The starting design was an antibody Fv set against a phage tail protein from Aeromonadaceae. All structures here were computed, and each outcome reflects how a structure prediction model scored the interface, not a measurement.

Target (possibly one domain of the protein): MKEATIICDALLEKLASVTSLSDEEQICDSDPQIDQHTPLPLAHFRELSEGKPERRGREWKRTRNIQVDLYQPASAGRAGRDQLLSEVLAALVPSTAGIPLPGTSLLTIAVGNINLEPEEVGSDTLLTSIQFSLTYTASL

Starting design: VH: QITLKESGPTLVKPTQTLTLTCTVSGFSLTNYDVNWIRQPPGKALEWLGVIWSDGDTNYNAAFMSRLTITKDNSKNQVVLTMNNMDPVDTATYYCARPSTLGSRKYFRYWGQGTLVTVSS VL: DIQMTQSPSSLSASVGDRVTITCKASQDVDYELAWYQQKPGKAPKLLIYDAVLPPTGVPDRFSGSGYGTDFTFTISSLQPEDIATYFCQQVDSYPWTFGQGTKLEIK

The two are predicted to dock like this:
């Protein structure tokens, strides 16, 4: 689905507009290897699944499920975790006014489950996972 | 903070071998591919080849008989070697790294370039 | 190899004008198209990727459109610092190939 690729690249660029993720080393679309040298916070963009298409006249209505994993230092605490979560939601969700790409439109971004991993004794890193459902139009 | 810098000779005689070094900083060569691109004076850019993070290479068929790209990950260096230089090979040579975004296909980071003149 | 043909080869415009440059691929490259700005003596600067997306930090006046073989780059209101050569690049298939460029001058 070429349409979904362009939409996902547009969302990755919107993640890059978040002030605390402004270094592109802080955004990845492949499995990160978190260590002491990893630039944090880090956003990992994951494409999970594609739903069944629905016919819509001469085009298809499709759904792609994605997840954004946010890694932060444990020192960020509850307040830092919630701040980054709010910034990411604010960057991605209000962008539903349709991305003007030839042959496709992003119709909706729906926020799914948000997993707030509890702080563990001895852990240096917090993990927040946000599921999204992207509804878009496609040819064929 | 991400930088690439080309270094090497600026004058090469016909038939000689050109060796250029791209020194990188702000990223690891184990995580990113590096490309070589050249631009003859007043002409279009020409892609020469790439060395991937795993050390594999892909060369433009027009140059592959005389082109070699190697790297040393621990020294942050990528090396271009081009045999049998000719005056038509006079160009500014760039090394470049793709952006993380756009499926790692688009050259966001470039060296300043080095002009290599091939003449007697 | 995929040939990239730009039009026009040069162009002169006034500050505030809308500027349009086109790029035609010899075969279908889908959305896999970039636009670059190159000032004299400098390396290219990426302005547009995936045919339509500006990287963060690129001014809003720069835009791209197109799909397949026909692509358009637009400067909505020309500024003095936009004097440069602009060119496209396809990244659909090896070897990556570039347009010959469009030299933009201010009247």
């Amino acid at each position: 689905m070429k349409e979904a690729t362009i939409i996902c690249d547009a969302l990755l660029e919107k993640l890059a507009s978040v002030t605390s993720l402004s270094d592109e080393e802080q955004i990845c679309d492949s499995d990160p290897q978190i260590d002491q040298h990893t630039p944090l916070p880090l956003a990992h963009f994951r494409e999970l699944s594609e739903g069944k298409p629905e016919r819509r006249g001469r085009e298809w209505k499709r759904t792609r499920n994605i997840q954004v994993d946010l890694y932060q230092p444990a020192s960020a605490g509850r307040a830092g975790r919630d701040q980054l979560l709010s910034e990411v939601l604010a960057a991605l969700v209000p962008s539903t006014a349709g991305i003007p790409l030839p042959g496709t439109s992003l119709l909706t971004i729906a926020v799914g489950n948000i997993n707030l991993e509890p702080e563990e004794v001895g852990s240096d890193t917090l993990l927040t996972s946000i599921q999204f459902s992207l509804t878009y139009t496609a040819s064929l | 903070q991400i930088t690439l810098k080309e270094s090497g000779p600026t004058l090469v005689k016909p038939t000689q071998t050109l060796t250029l070094t791209c020194t990188v900083s702000g990223f690891s060569l184990t995580n990113y591919d590096v490309n070589w691109i050249r631009q003859p004076p007043g002409k279009a850019l020409e892609w020469l080849g790439v060395i991937w993070s795993d050390g594999d290479t892909n060369y433009n068929a027009a140059f592959m008989s005389r082109l070699t790209i190697t790297k040393d990950n621990s020294k942050n260096q990528v090396v271009l070697t081009m045999n049998n230089m000719d005056p038509v090979d006079t160009a500014t040579y760039y090394c470049a790294r793709p952006s993380t975004l756009g499926s790692r296909k688009y050259f966001r980071y470039w060296g300043q370039g080095t002009l290599v003149t091939v003449s007697s | 190899d995929i040939q990239m043909t730009q039009s026009p080869s040069s162009l002169s415009a006034s500050v505030g004008d809308r500027v349009t440059i086109t790029c035609k691929a010899s075969q279908d490259v889908d959305y896999e198209l970039a636009w670059y700005q190159q000032k004299p003596g400098k390396a290219p600067k990426l302005l547009i990727y995936d045919a339509v997306l500006p990287p963060t930090g690129v001014p809003d006046r720069f835009s791209g459109s197109g799909y397949g073989t026909d692509f358009t780059f637009t400067i909505s209101s020309l500024q003095p610092e936009d004097i440069a050569t602009y060119f496209c690049q396809q990244v659909d298939s090896y070897p990556w190939t570039f347009g010959q460029g469009t030299k933009l001058e201010i009247k």

Numbering is sequential along each chain. H: and L: mark the binder's heavy and light chains, and unprefixed residues are the target's.

The light chain lay along the target's first helix, with L:Tyr31 on Ile6, L:Leu53 on Asp9 and Ala10, and L:Tyr49 and L:Thr56 hydrogen-bonded to Glu13. The heavy chain held an acidic pair: H:Arg97 formed salt bridges with Glu24 and Glu25, while H:Ser99, H:Thr100 and H:Tyr109 hydrogen-bonded to Glu24. Each round started from the template, the best design up to that point.

## Round 1: L:T56N/L:W96R

L:Thr56 in CDR-L2 bonded to Glu13 through both backbone and side chain, whereas L:Trp96 in CDR-L3 had no stable target contact. The pair was superior by the score and entered the template. L:Asn56 kept those bonds, added one to the Glu13 backbone and rested against Glu13 and Ser17, while L:Arg96 found no partner. The amide's extra reach may explain the gain, but neither substitution was tested alone.

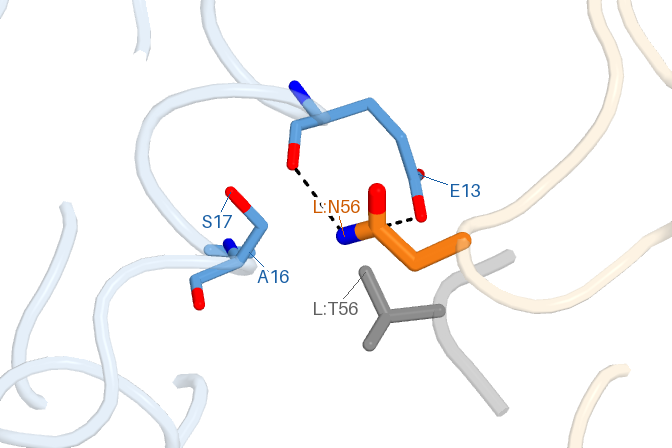
L:T56N beside Glu13, Ala16 and Ser17, with the old side chain gray, the new one orange and target residues blue. The close-ups each come from a single predicted structure, whose polar contacts are dashed; the text goes by what most predictions agree on, which may be fewer bonds.

## Round 2: H:R108N

H:Arg108 in CDR-H3 formed a salt bridge with Glu13. With asparagine there, the design was predicted to bind far worse. H:Asn108 made no lasting contact, and L:Tyr49 lost its packing against Glu13. A short, neutral side chain probably could neither reach the carboxylate nor offset its charge.

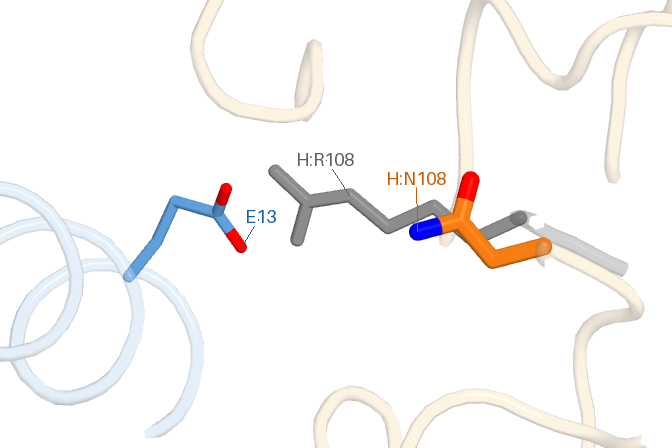
H:R108N and the target's Glu13.

## Round 3: L:Y49N

The framework residue L:Tyr49 lay against Glu13 and hydrogen-bonded to it. Asparagine was inferior by the score. It only grazed Glu13, and L:Asn56 lost several contacts with that residue, although H:Leu101 gained packing on Glu24 and Ile27. Removing the ring likely left Glu13 poorly covered.

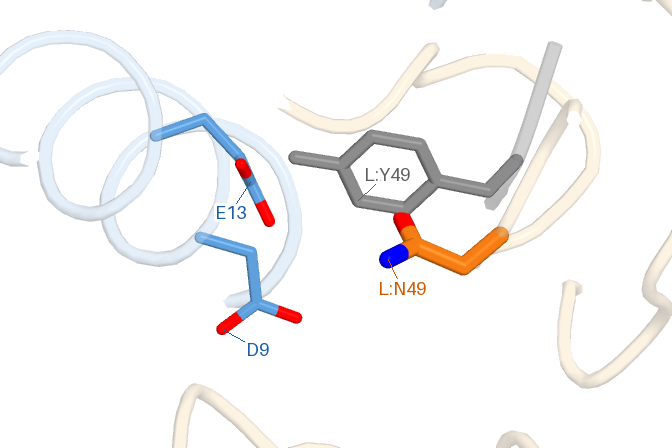
L:Y49N with Asp9 and Glu13.

## Round 4: L:Y49F

This substitution removed only the hydroxyl through which L:Tyr49 bonded to Glu13. The variant was predicted to bind more tightly and became the template. L:Phe49 still lay against Glu13, though L:Asn56 gave up a hydrogen bond to it. Together with the asparagine result, this suggested that the ring was the useful part and the hydroxyl dispensable.

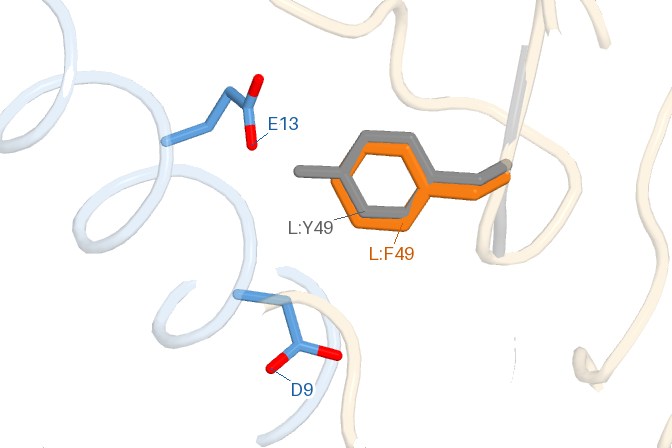
L:Y49F with Asp9 and Glu13.

## Round 5: L:Y31R

L:Tyr31 in CDR-L1 covered Lys2, Thr5 and Ile6. The arginine variant was predicted to bind more weakly. It retained Thr5 and Ile6 but lost Lys2, while L:Asn56 regained a bond to Glu13. An aromatic face may suit this patch better than a flexible cation near a lysine.

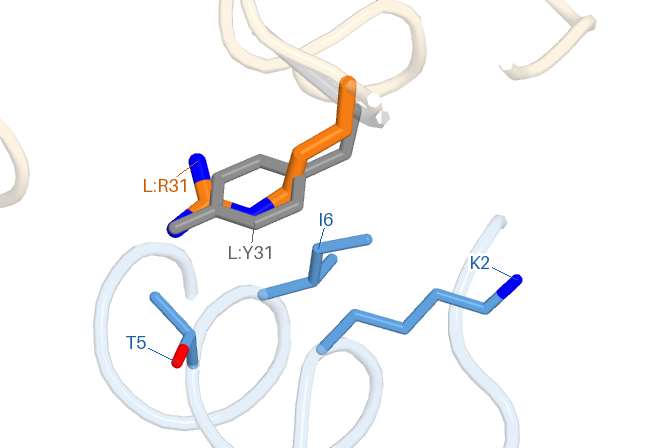
L:Y31R alongside Lys2, Thr5 and Ile6.

## Round 6: H:N58Y

H:Asn58 in CDR-H2 had no consistent contact with the target. By the score, tyrosine was inferior. It did not engage the target either, so the contacts left this result unexplained.

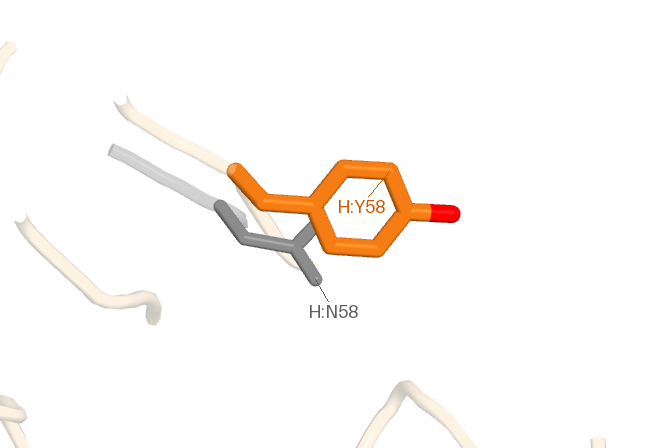
H:N58Y, with no target residue near enough to draw.

## Round 7: L:F49W

L:Phe49, resting on Glu13, was exchanged for a larger aromatic. This design was predicted to bind worse. L:Trp49 leaned on Asp9 and hydrogen-bonded to Glu13, but the Fv moved. H:Asn31 reached Gln33 and H:Ile2 met Glu25, while Glu24 lost its salt bridge with H:Arg97 and some contacts with H:Thr100. The indole was probably too bulky for the earlier pose.

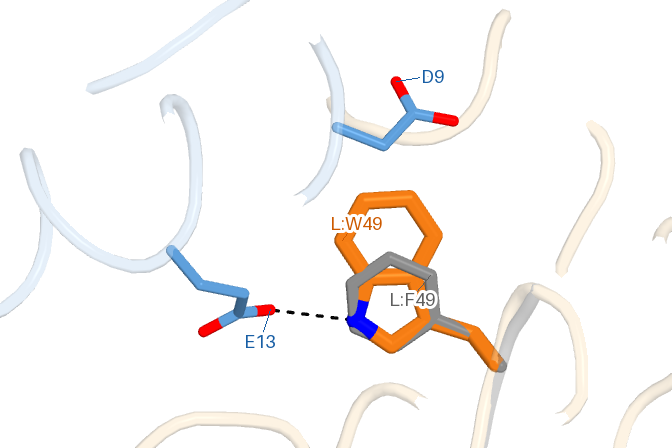
L:F49W with Asp9 and Glu13, the old binder overlaid on the new pose.

## Round 8: H:L29R

H:Leu29 in CDR-H1 had no regular partner on the target. Arginine proved superior by the score and was carried forward. H:Arg29 lay against Glu25 and hydrogen-bonded to its backbone. In addition, H:Phe27 packed against Glu25, the H:Ser28 backbone bonded to it, and H:Ile2 met Glu24. A long, positive side chain plausibly drew this loop toward the acidic pair.

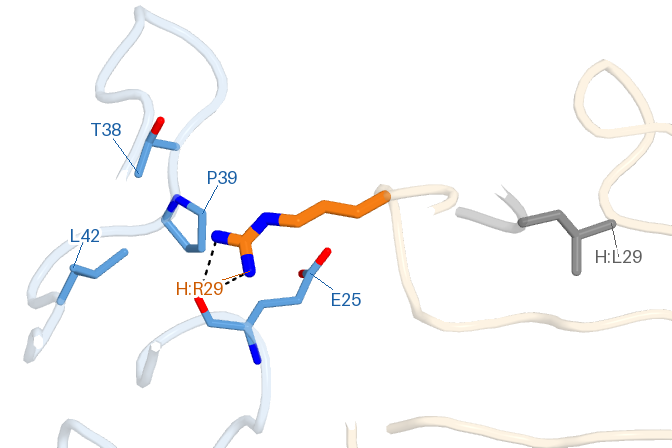
H:L29R with Glu25, Thr38, Pro39 and Leu42, the old binder overlaid on the new pose.

## Round 9: H:S103Q

H:Ser103 in CDR-H3 only brushed Asp9. Glutamine left the score about level and was not kept. It reached Thr5 and hydrogen-bonded to Asp9, but the cost of ordering and desolvating a longer polar side chain may have cancelled any benefit.

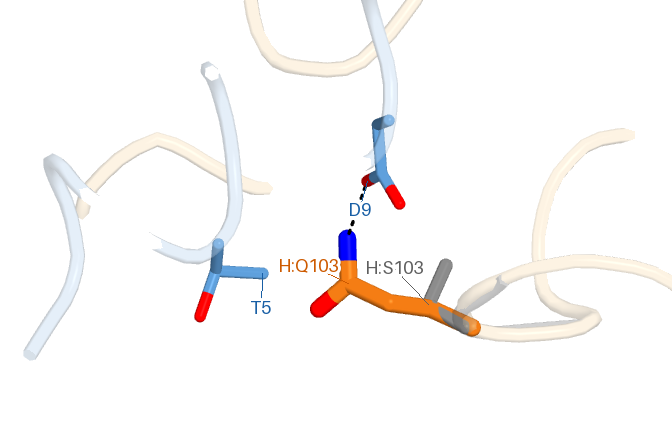
H:S103Q with Thr5 and Asp9.

## Round 10: L:P54R

L:Pro54 in CDR-L2 made marginal contact with Glu13. Predicted binding was essentially unchanged, and the template stood. L:Arg54 was just as peripheral, although L:Asn56 gained hydrogen bonds to Glu13. The added charge formed no salt bridge, which may be why it made little difference.

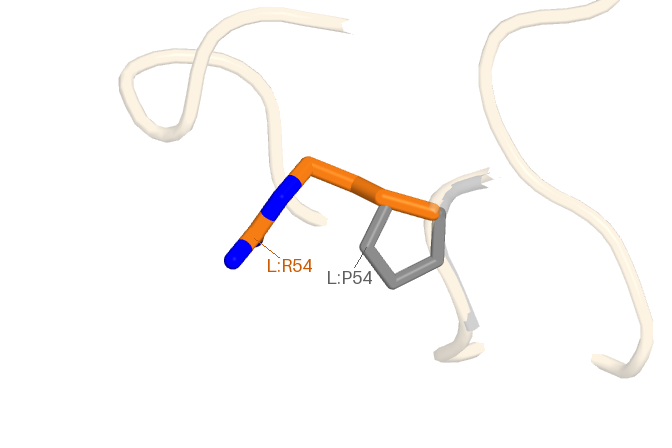
L:P54R, with no target residue near enough to draw.

## Round 11: H:R29L/H:R108Y

H:Arg29 held Glu25, and H:Arg108 paired with Glu13. Replacing both gave a design predicted to bind more weakly. Neither new residue engaged the target. H:Phe27 and H:Ser28 lost contacts with Glu25, and H:Ser99 lost its bond to Glu24, which H:Tyr32 now contacted. The result agreed with Rounds 2 and 8, though each substitution's share could not be separated.

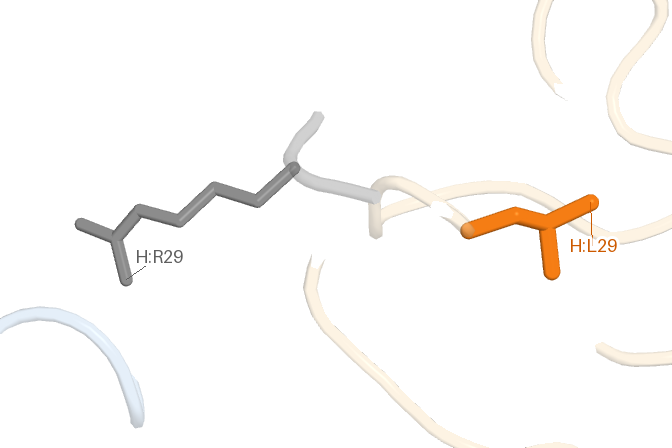
H:R29L, the old binder overlaid on the new pose, with no target residue near enough to draw.

## Round 12: H:G102L

H:Gly102 in CDR-H3 bonded to Asp29 through its backbone. Leucine was comparable by the score and was not adopted. It lost that bond and only skimmed Glu13. L:Asn56 gained contacts with Glu13, while L:Phe49 slipped off it and H:Ser28 lost its backbone bond to Glu25. Gains and losses apparently balanced.

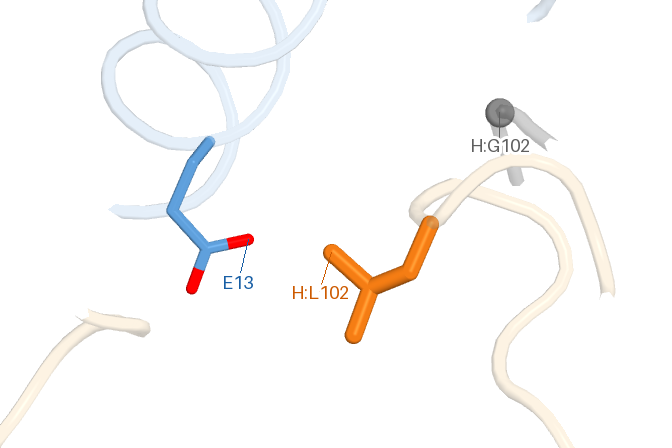
H:G102L with Glu13, the old binder overlaid on the new pose.

## Round 13: H:S103K/H:Y109E

H:Ser103 scarcely reached Asp9, whereas H:Tyr109, also in CDR-H3, packed against Glu24 and hydrogen-bonded to it. The combination was inferior by the score. H:Lys103 merely grazed Thr5, H:Glu109 put a negative charge beside Glu24, and H:Ile2 and H:Ser28 lost contacts with the acidic pair. Repulsion and loss of the ring were likely causes, though the lysine could have contributed.

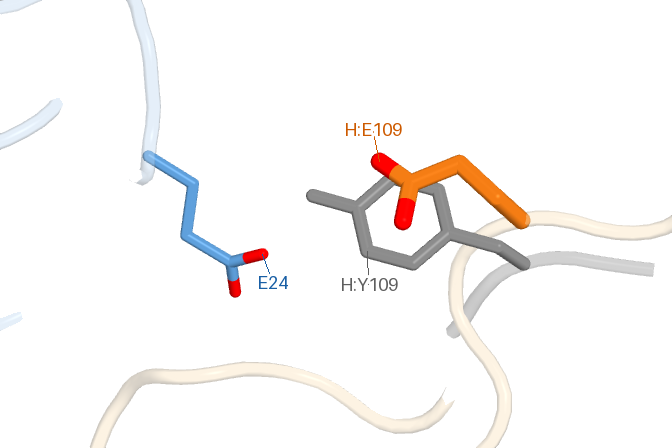
H:Y109E and the target's Glu24.

## Round 14: H:S99G/L:L53P

H:Ser99 in CDR-H3 bonded to Glu24, and L:Leu53 in CDR-L2 covered Ile6, Asp9 and Ala10. The variant was predicted to bind far more weakly. H:Gly99 hardly met Glu24, L:Pro53 came off the helix, and the pose changed. L:Val52 reached Ala10, but the salt bridge from H:Arg97 to Glu24 was among the losses. Both halves of the interface seemed disturbed, and neither substitution could be singled out.

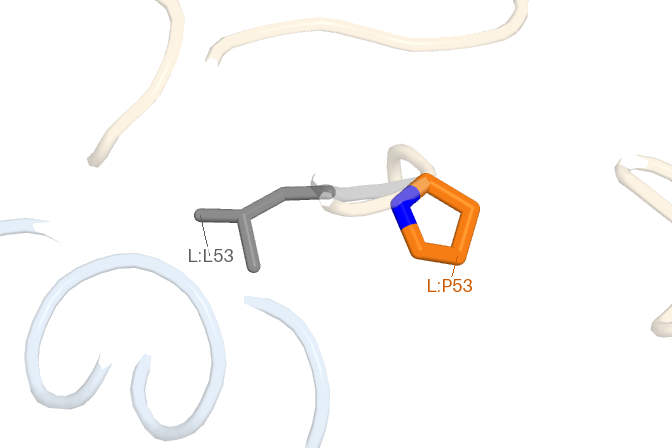
L:L53P, the old binder overlaid on the new pose, with no target residue near enough to draw.

## Round 15: H:Y109K/L:F49Y

H:Tyr109 gave Glu24 packing and a hydrogen bond, while L:Phe49 lay across Asp9 and Glu13. With both replaced, the Fv was predicted to bind worse. L:Tyr49 kept the packing and bonded to Glu13, but H:Lys109 made little contact with Glu24 despite its opposite charge. H:Ile2 and H:Ser28 again lost contacts. Since Round 4 had already favored phenylalanine over tyrosine, the lysine's own effect remained uncertain.

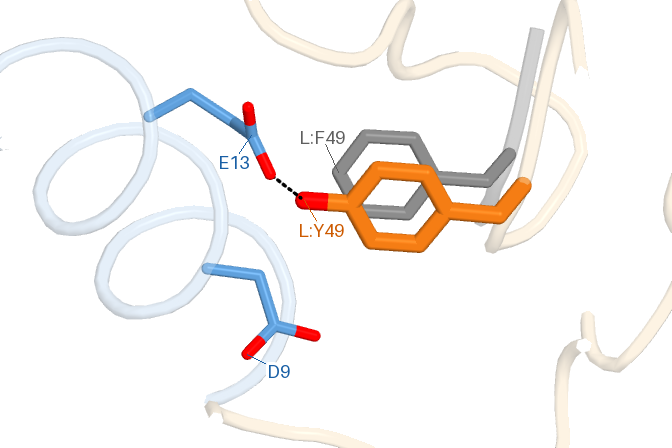
L:F49Y with Asp9 and Glu13.

## The final design and what the predictions favored

The best design came from Round 8 and carried H:L29R/L:Y49F/L:T56N/L:W96R. It was predicted to bind far better than the start, and its interface was modelled with confidence.

Final design: VH: QITLKESGPTLVKPTQTLTLTCTVSGFSRTNYDVNWIRQPPGKALEWLGVIWSDGDTNYNAAFMSRLTITKDNSKNQVVLTMNNMDPVDTATYYCARPSTLGSRKYFRYWGQGTLVTVSS VL: DIQMTQSPSSLSASVGDRVTITCKASQDVDYELAWYQQKPGKAPKLLIFDAVLPPNGVPDRFSGSGYGTDFTFTISSLQPEDIATYFCQQVDSYPRTFGQGTKLEIK

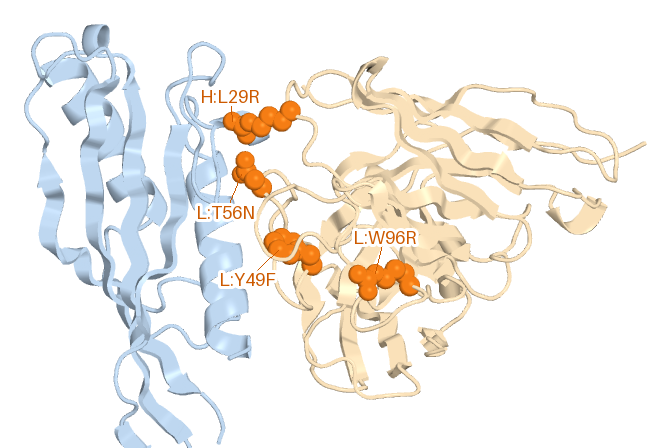
The final complex, with the target pale blue, the binder pale orange and side chains that differ from the start as orange spheres.

The predictions favored arginines placed where they could reach this acidic surface: H:Arg108 at Glu13 and H:Arg29 at Glu25. The final model also paired H:Arg97 with Glu24 and H:Arg104 with Asp29, though neither was varied. Glu24 accepted hydrogen bonds from H:Ser99, H:Thr100 and H:Tyr109, none of which was tested alone.

Along the first helix, the predictions favored nonpolar packing, with phenylalanine at L:49, tyrosine over arginine at L:31 and, on less direct evidence, leucine at L:53. L:Asn56 supplied a polar contact at Glu13, but its effect was never separated from that of L:Arg96.

They argued against removing the arginine at H:29 or H:108, putting a small polar or oversized residue at L:49 and, from paired substitutions only, placing an acid beside Glu24 or proline at L:53. Extra charge or hydrogen bonding at the rim, as at L:54 and H:103, brought no predicted gain.